The target is the pyocin activator protein PrtN.

Target sequence: MAKFAPTMNTYQMLFIRYMSPVISLETVVKDYLVHMSIEHAKRLGSRQELPFPVARLGEKGKASWVVNLSDLAVYIDKQTAIAQQDHKAMHNN

Starting antibody Fv, with the heavy chain (HC) and light chain (LC) each numbered sequentially: VH: QVQLQQSAAELARPGASVKMSCKASGYTFTFYLMHWIKQRPGQGLEWIGYIVPLIGYTEYNQKFRDKTTLTADKSSSTAYMQLSSLTSEDSAVYYCARMDMYTAGFDYWGQGTLVTVSA VL: QAVVTQESALTTSPGETVTLTCRSSTGAVTVEHGANWVQEKPDHLFTGLIGGTSIRLPGVPARFSGSLIGDKAALTITGAQTEDEAIYFCALLYNRRWVFGGGTKLTVL

Folding the sequences together gives this model.
Amino acid sequence: MAKFAPTMNTYQMLFIRYMSPVISLETVVKDYLVHMSIEHAKRLGSRQELPFPVARLGEKGKASWVVNLSDLAVYIDKQTAIAQQDHKAMHNN
Amino acid sequence: QVQLQQSAAELARPGASVKMSCKASGYTFTFYLMHWIKQRPGQGLEWIGYIVPLIGYTEYNQKFRDKTTLTADKSSSTAYMQLSSLTSEDSAVYYCARMDMYTAGFDYWGQGTLVTVSA
Amino acid sequence: QAVVTQESALTTSPGETVTLTCRSSTGAVTVEHGANWVQEKPDHLFTGLIGGTSIRLPGVPARFSGSLIGDKAALTITGAQTEDEAIYFCALLYNRRWVFGGGTKLTVL
Repeated sequence: MAKFAPTMNTYQMLFIRYMSPVISLETVVKDYLVHMSIEHAKRLGSRQELPFPVARLGEKGKASWVVNLSDLAVYIDKQTAIAQQDHKAMHNN
Repeated sequence: QVQLQQSAAELARPGASVKMSCKASGYTFTFYLMHWIKQRPGQGLEWIGYIVPLIGYTEYNQKFRDKTTLTADKSSSTAYMQLSSLTSEDSAVYYCARMDMYTAGFDYWGQGTLVTVSA
Repeated sequence: QAVVTQESALTTSPGETVTLTCRSSTGAVTVEHGANWVQEKPDHLFTGLIGGTSIRLPGVPARFSGSLIGDKAALTITGAQTEDEAIYFCALLYNRRWVFGGGTKLTVL
């Protein structure tokens, strides 16, 4: 029996990938919201309608939208949990 | 008390290899990254690379990839750096520095290991 | 290959606010550069101050703060003290690899 499950939690896995506790909304869209344009994501973000919080960081007029890596990890975990429930519902009979 | 205790100074000849250690205490070794940094006399800091002790993953500055091997022993909470094919350019103080994954900061540093390479 | 540039030296006085900067040769410094600030005191005593651009590290006095100002990362010391006389290094992240600046020697008269 071989076990390949990582011993790291979602946040730790994301940190090894990005090496930063905060990443740009552009990066999150590119990597996790692949069918959404950055312009659409910014509109949703400005209204806090994305499935994770976003913040503006930087000087007024030059600020960019950013996502805390911890919030992204929570989002990923929520989506995984929903998928596991749906999978069990479709196959538990 | 977080502490990084580095091994003693090394005196080596050109072409030799040295392996230094960084023993961690006061925290859970596998929850943090370990970086290695070089400081030549009168010069600034040069990042060498890091290891993720939990899984053995490493990243290197390209300048040091063929010179350096980073390893870690989880059971002894010790990180190691081996330098090979030593030249006078390798004479420096070498530091280990811990990185917290939630702050991304080089928060605690070892006292340094002096390597002197002379003919 | 990226170059990280800092002021070579700055002078301040006790009680004054001083700002050290960290510039990237590749363009504007962003949060994804993960700016770090590290203090070196005699004899090779290194202490981490700031990680992730603005996060104060363990045991660091509240007078130290990190930010982005213009296209640079910045370390601000609000109310400098004589014990703050040291060399300050920044480091920036490029594709999972770190580059240190040349360091700023801060003199506190």

All structures and effects on binding described here are computational predictions, not measurements.

## Step 1: HC 104

Isoleucine in place of HC Ala104, in CDR-H3, is a large predicted loss for binding. Either side chain rests against target Phe15 and Pro21, but the surroundings change. HC Met99 leaves target Phe15, and LC Val31 loses its backbone hydrogen bond to target Ser20. New contacts, including a hydrogen bond from HC Tyr102 to target Asn9, evidently do not compensate. The branched side chain is probably too bulky for this space, and the starting design remains the template.

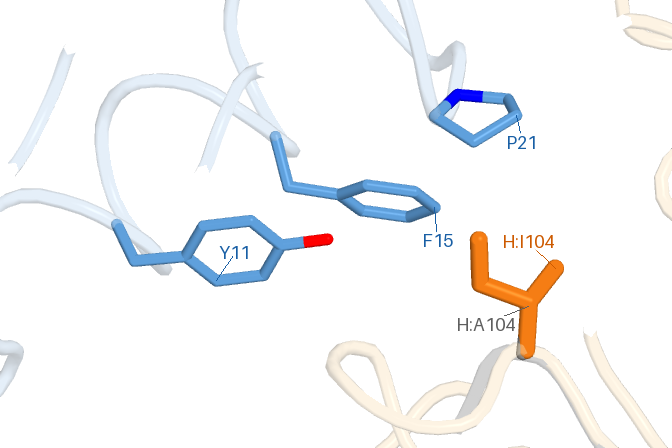
Isoleucine (orange) in place of HC Ala104 (gray, overlaid on the new pose), with target Tyr11, Phe15 and Pro21 in blue. Only one of the repeated predictions is pictured each time, with dashes for its possible hydrogen bonds; the discussion ignores those that don't recur across predictions.

## Step 2: HC 33 and 57

With arginine in place of HC Leu33 and asparagine in place of HC Tyr57, the modelled complex seems far more loosely bound. In the template, Leu33 of CDR-H1 lies against target Phe15 and Met19, while Tyr57 of CDR-H2 only grazes target Ile16. The variant cannot be placed reliably, so its contacts are unknown. A charge on that hydrophobic patch is a plausible cause, although the substitutions are not tested separately. Neither is kept.

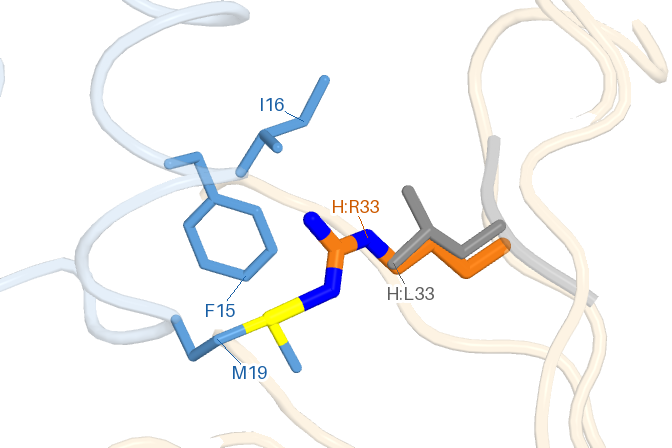
Arginine in place of HC Leu33, with target Phe15, Ile16 and Met19.

## Step 3: HC 54, LC 34 and 96

For glutamine in place of HC Leu54, alanine in place of LC Gly34 and lysine in place of LC Arg96, the predicted binding outlook is positive. In CDR-H2, Gln54 keeps the leucine's contact with target Met8 but gives up Thr7. In CDR-L1, Ala34 reaches target Ser20, where glycine has no consistent contact. In CDR-L3, Lys96 lies against target Arg17, whereas the arginine lies against Met19. The alanine's methyl group may fill a small gap, but credit cannot be assigned to any one substitution. All three enter the template.

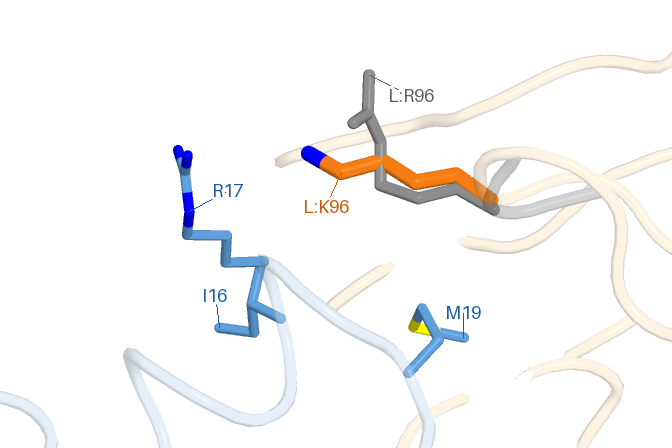
Lysine in place of LC Arg96, with target Ile16, Arg17 and Met19.

## Step 4: HC 33 and 54

Given proline in place of HC Leu33 and serine in place of HC Gln54, predicted binding drops. Pro33 still meets target Met19 but no longer reaches Phe15, and Ser54 only brushes target Met8. LC Val31 picks up target Val66 while losing its backbone hydrogen bond to Ser20. Both new side chains are shorter, so the likely cost is reduced coverage of hydrophobic surface. The template is unchanged.

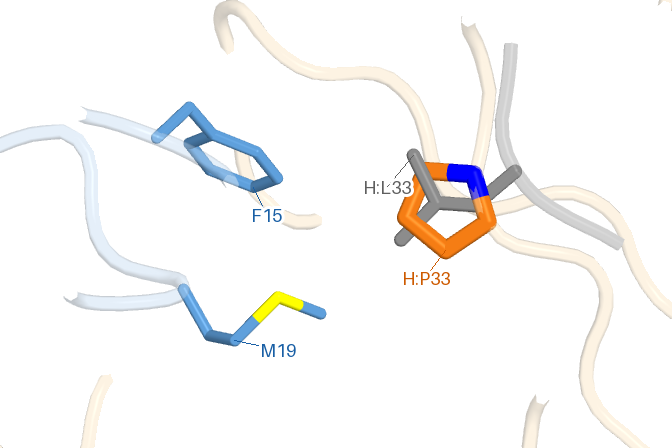
Proline in place of HC Leu33, with target Phe15 and Met19.

## Step 5: LC 55 and 96

Valine in place of LC Ile55 together with tyrosine in place of LC Lys96, compared with the template, is predicted to reduce affinity. Ile55 of CDR-L2 touches target Pro21, and the shorter valine makes no lasting contact. Tyr96 stays against target Arg17 and adds a hydrogen bond to its backbone. Either the lost packing outweighs that bond or the aromatic ring carries a cost of its own. Both substitutions are dropped.

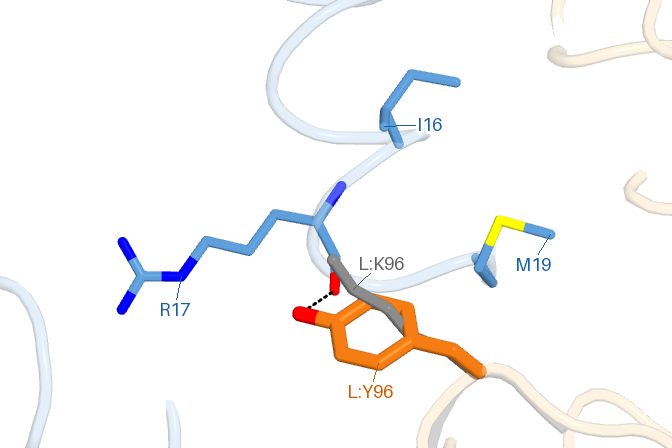
Tyrosine in place of LC Lys96, with target Ile16, Arg17 and Met19.

## Step 6: LC 93

The computed effect of asparagine in place of LC Leu93 is favorable for binding. This CDR-L3 residue keeps its contact with target Met19 and gains a hydrogen bond to the backbone of Tyr18. Elsewhere, HC Tyr57 settles against target Ile16, LC Val31 against Ile23 and LC Lys96 against Met19. An amide of roughly leucine's size probably suits this spot, where a target helix gives way to a loop and backbone groups are within reach. Asn93 joins the template.

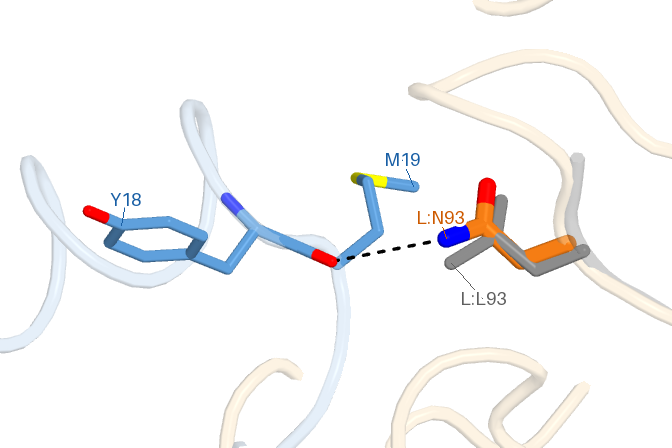
Asparagine in place of LC Leu93, with target Tyr18 and Met19.

## Step 7: LC 31

Isoleucine in place of LC Val31 is predicted to be roughly binding-neutral. This CDR-L1 position faces the target's strands. Isoleucine retains the backbone hydrogen bond to target Ser20 and the packing on Val22 and Leu57, though not on Ile23. A slightly larger β-branched side chain appears to fit without adding anything, and valine stays.

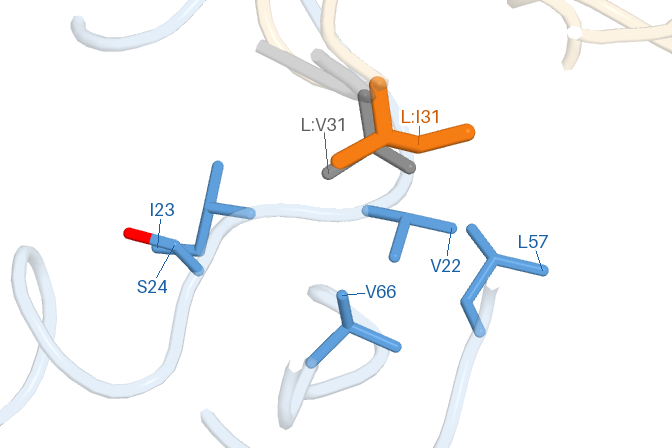
Isoleucine in place of LC Val31, with target Val22, Ile23, Ser24, Leu57 and Val66.

## Step 8: HC 57 and 102

With lysine in place of HC Tyr57 and arginine in place of HC Tyr102, the modelled complex seems about as tightly bound. Lys57 takes over the contact with target Ile16, presumably through its aliphatic stem. In CDR-H3, Tyr102 lies against target Tyr11, whereas Arg102 only skims Tyr11 and Pro21. LC Asn93 also loses touch with target Met19. Unless opposing effects cancel, neither position depends strongly on an aromatic ring. The template keeps both tyrosines.

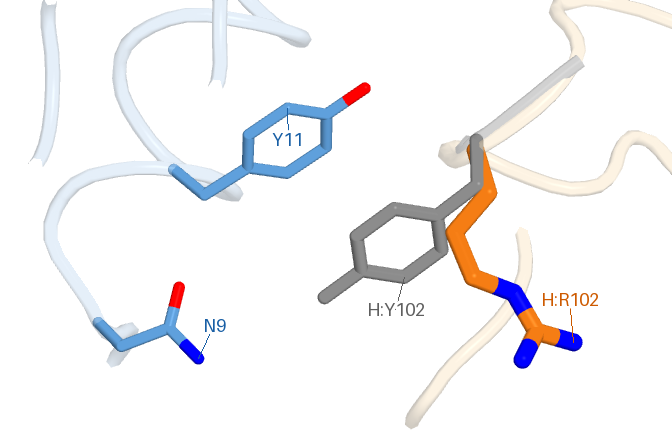
Arginine in place of HC Tyr102, with target Asn9 and Tyr11.

## Step 9: HC 54 and LC 31

For valine in place of HC Gln54 and lysine in place of LC Val31, the predicted binding outlook is negative. Val54 touches target Thr7 as well as Met8, and LC Asn93 gains a hydrogen bond to the target Met19 backbone. Lys31 keeps the bond to target Ser20 and the packing on Val22 and Leu57, losing only Ile23, just as the tolerated isoleucine does. The contacts therefore do not explain the decline, although a charge beside hydrophobic strand residues may contribute. Neither substitution is retained.

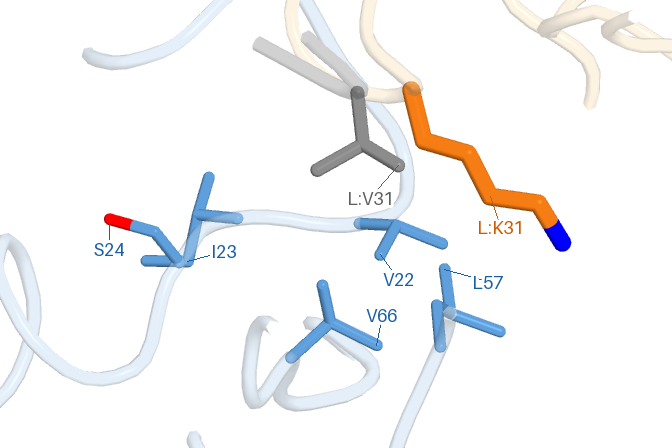
Lysine in place of LC Val31, with target Val22, Ile23, Ser24, Leu57 and Val66.

## Step 10: HC 99, LC 31 and 32

Given phenylalanine in place of HC Met99, leucine in place of LC Val31 and arginine in place of LC Glu32, predicted binding drops sharply. Phe99 of CDR-H3 remains on target Phe15. In CDR-L1, however, Glu32 hydrogen-bonds to the target Ser24 backbone and to the Ser24 and Thr27 side chains, and arginine loses all of these bonds. Arg32 instead packs on target Val22 and Ile23 and takes over the backbone bond to Ser20 that Leu31 gives up. LC Ala34 and LC Trp98 also leave target Ser20 and Met19, respectively. Losing the carboxylate is a likely contributor, though its effect is not isolated. The template stands.

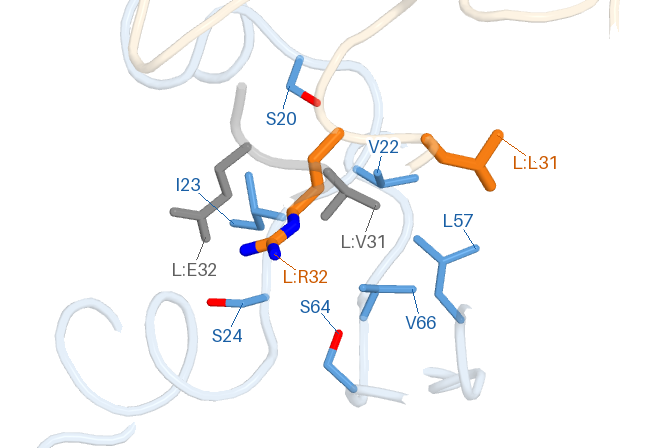
Arginine in place of LC Glu32 and leucine in place of LC Val31, with target Ser20, Val22, Ile23, Ser24, Leu57, Ser64 and Val66.

## Step 11: HC 101, LC 32 and 93

The combination of glutamate in place of HC Met101, leucine in place of LC Glu32 and alanine in place of LC Asn93 is predicted to reduce affinity greatly relative to the template. Glu101 of CDR-H3 preserves the backbone hydrogen bond to target Tyr11 and the packing on Gln12 and Phe15, but brings a charge next to the phenyl ring. Leu32 still touches target Ile23 but cannot hydrogen-bond through its side chain to Ser24 or Thr27. Ala93 loses the bond to target Tyr18 and hardly reaches Met19. The loss of polar anchors in two LC loops probably matters, and none of the substitutions is kept.

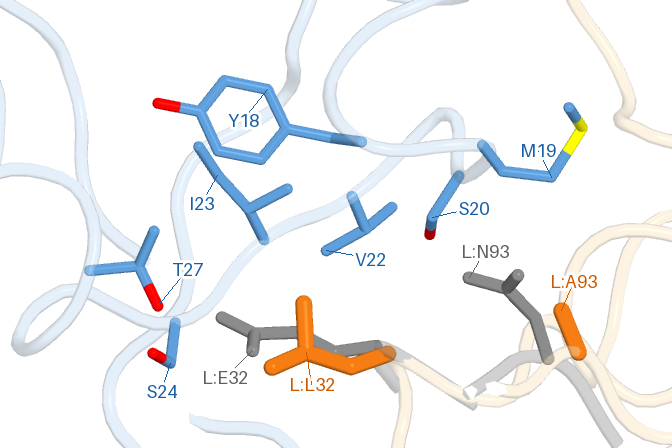
Leucine in place of LC Glu32 and alanine in place of LC Asn93, with target Tyr18, Met19, Ser20, Val22, Ile23, Ser24 and Thr27.

## Step 12: LC 31, 32 and 52

The computed effect of serine in place of LC Val31, arginine in place of LC Glu32 and leucine in place of LC Gly52 is detrimental to binding. Positions 31 and 32 no longer hold the target strand or make any consistent contact. Leu52 of CDR-L2 grazes target Met19, Ser20 and Pro21, where glycine grazes only Pro21. The binder shifts: HC Leu33 and HC Tyr50 leave target Met19, HC Val52 moves from target Ile16 to Gln12, and CDR-H1 picks up target Met8 and Gln12. This suggests that CDR-L1 helps set the overall orientation, although added bulk at LC 52 could also drive the shift. The template is retained.

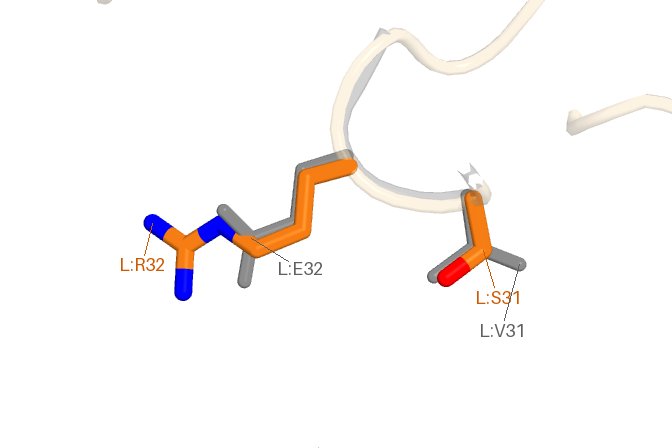
Arginine in place of LC Glu32 and serine in place of LC Val31, with the template overlaid on the new pose and no target residue near enough to show.

## Step 13: HC 57 and LC 32

Histidine in place of HC Tyr57 together with aspartate in place of LC Glu32 is a predicted gain for binding. His57 makes only marginal contact with target Ile16. Asp32 gives up the packing on target Ile23 but preserves the hydrogen bonds to Ser24 and Thr27. LC Val31 gains contact with target Ser24 and LC Ile55 with Pro21, while LC Trp98 leaves Met19. The shorter acid may let the LC sit closer while keeping the same polar partners, but a contribution from histidine cannot be excluded. Both substitutions enter the template.

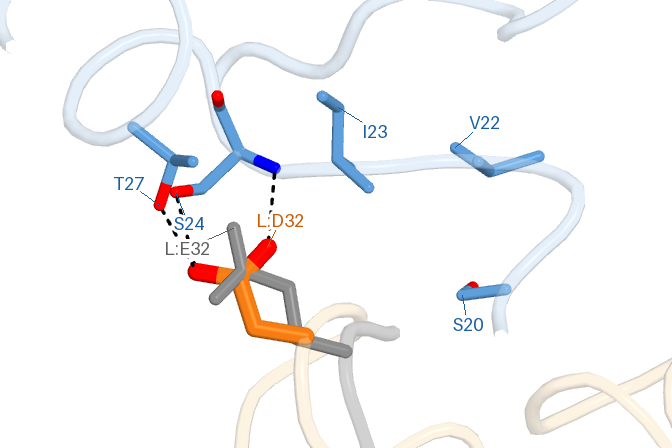
Aspartate in place of LC Glu32, with target Ser20, Val22, Ile23, Ser24 and Thr27.

## Step 14: HC 102

With phenylalanine in place of HC Tyr102, the modelled complex seems about as tightly bound. Either ring rests on target Tyr11, so the hydroxyl appears dispensable. This agrees with the apparent tolerance of arginine in step 8. Tyrosine stays in the template.

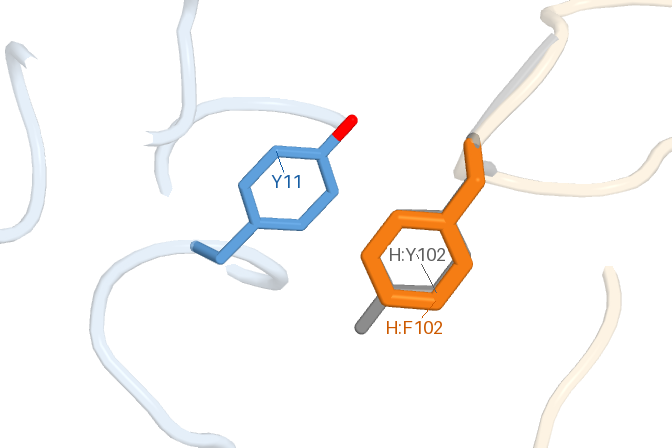
Phenylalanine in place of HC Tyr102, with target Tyr11.

## Step 15: LC 34

For methionine in place of LC Ala34, the predicted binding outlook is strongly negative. Alanine touches only target Ser20, whereas methionine also reaches Phe15, Met19 and Pro21, and the binder is displaced. LC Val31 loses its backbone hydrogen bond to target Ser20 and its contact with Ile23, and HC Ile55 leaves target Met8. New hydrogen bonds from HC Tyr102 to target Asn9 and from LC Lys96 to the target Arg17 backbone do not rescue the design. The long side chain probably acts as a wedge in a space that fits a methyl group. Alanine is kept.

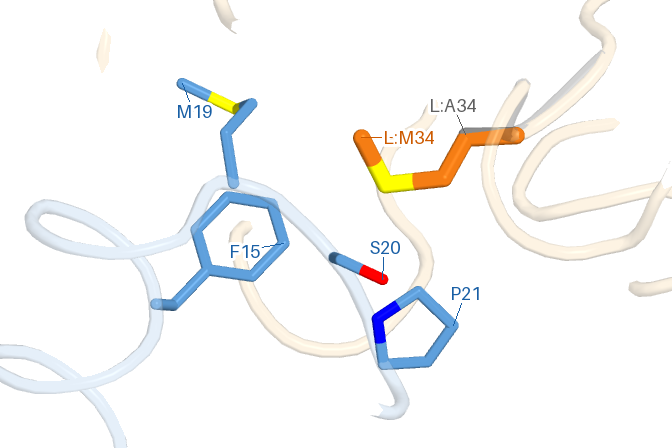
Methionine in place of LC Ala34, with the template overlaid on the new pose and target Phe15, Met19, Ser20 and Pro21 shown.

## Step 16: LC 31 and 32

Given leucine in place of LC Val31 and glycine in place of LC Asp32, predicted binding falls steeply. Leu31 keeps the backbone hydrogen bond to target Ser20 and the contact with Val22, but trades Ile23, Ser24 and Val66 for Leu57. Gly32 loses the hydrogen bonds to target Ser24 and Thr27 and merely brushes Ser20 and Val22. LC Ile55 also leaves target Pro21. The missing carboxylate is again a likely cause, though leucine may share responsibility. Neither substitution is carried forward.

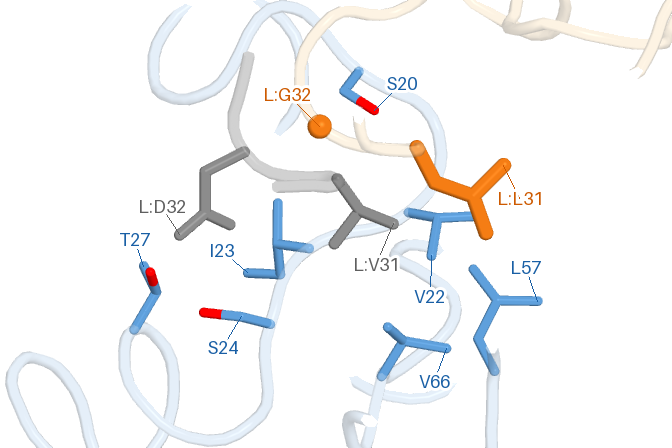
Leucine in place of LC Val31 and glycine in place of LC Asp32, with target Ser20, Val22, Ile23, Ser24, Thr27, Leu57 and Val66.

## Resulting design and target preferences

The best design is the template from step 13. It carries HC Gln54 and His57 and LC Asp32, Ala34, Asn93 and Lys96. Its interface is modelled with confidence, and it is predicted to bind far better than the starting design.

Final sequence: VH: QVQLQQSAAELARPGASVKMSCKASGYTFTFYLMHWIKQRPGQGLEWIGYIVPQIGHTEYNQKFRDKTTLTADKSSSTAYMQLSSLTSEDSAVYYCARMDMYTAGFDYWGQGTLVTVSA VL: QAVVTQESALTTSPGETVTLTCRSSTGAVTVDHAANWVQEKPDHLFTGLIGGTSIRLPGVPARFSGSLIGDKAALTITGAQTEDEAIYFCALNYNKRWVFGGGTKLTVL

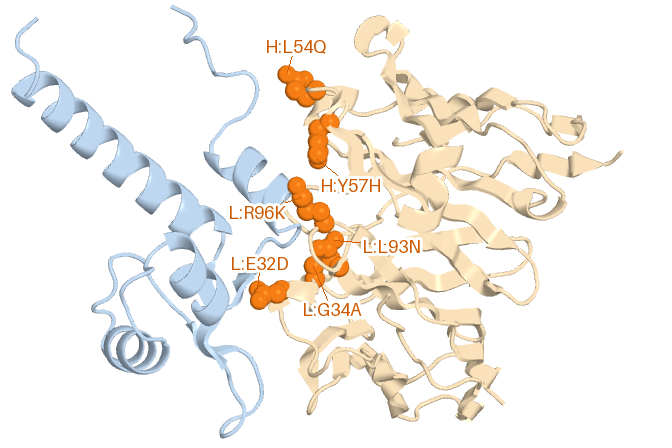
The final complex, with the target in pale blue, the binder in pale orange and side chains that differ from the start as orange spheres.

The predictions favor hydrophobic coverage of target Phe15 and Met19, supplied by HC Leu33, Tyr50, Met99, Met101 and Ala104. Designs with arginine or proline at HC 33 fare worse, although both carry a second substitution. Around this patch, HC Val52 covers target Ile16, HC Gln54 and Ile55 cover Met8, LC Ile55 meets Pro21 and LC Lys96 meets Arg17. HC 57 and 102 appear permissive.

On the target strand, the predictions favor a β-branched hydrophobic residue at LC 31, with its backbone bonded to target Ser20, and an acid at LC 32 bonded to target Ser24 and Thr27. The best design uses aspartate there, and every variant lacking the acid does worse, always alongside other substitutions. At LC 93, asparagine is favored over leucine, although its hydrogen bond to target Tyr18 is not evident in the final model.

The clearest thing to avoid is bulk at HC 104 and LC 34, where alanine suits the predicted interface. A single larger side chain at either position costs the backbone bond to target Ser20 and much of the predicted binding, even as new contacts form.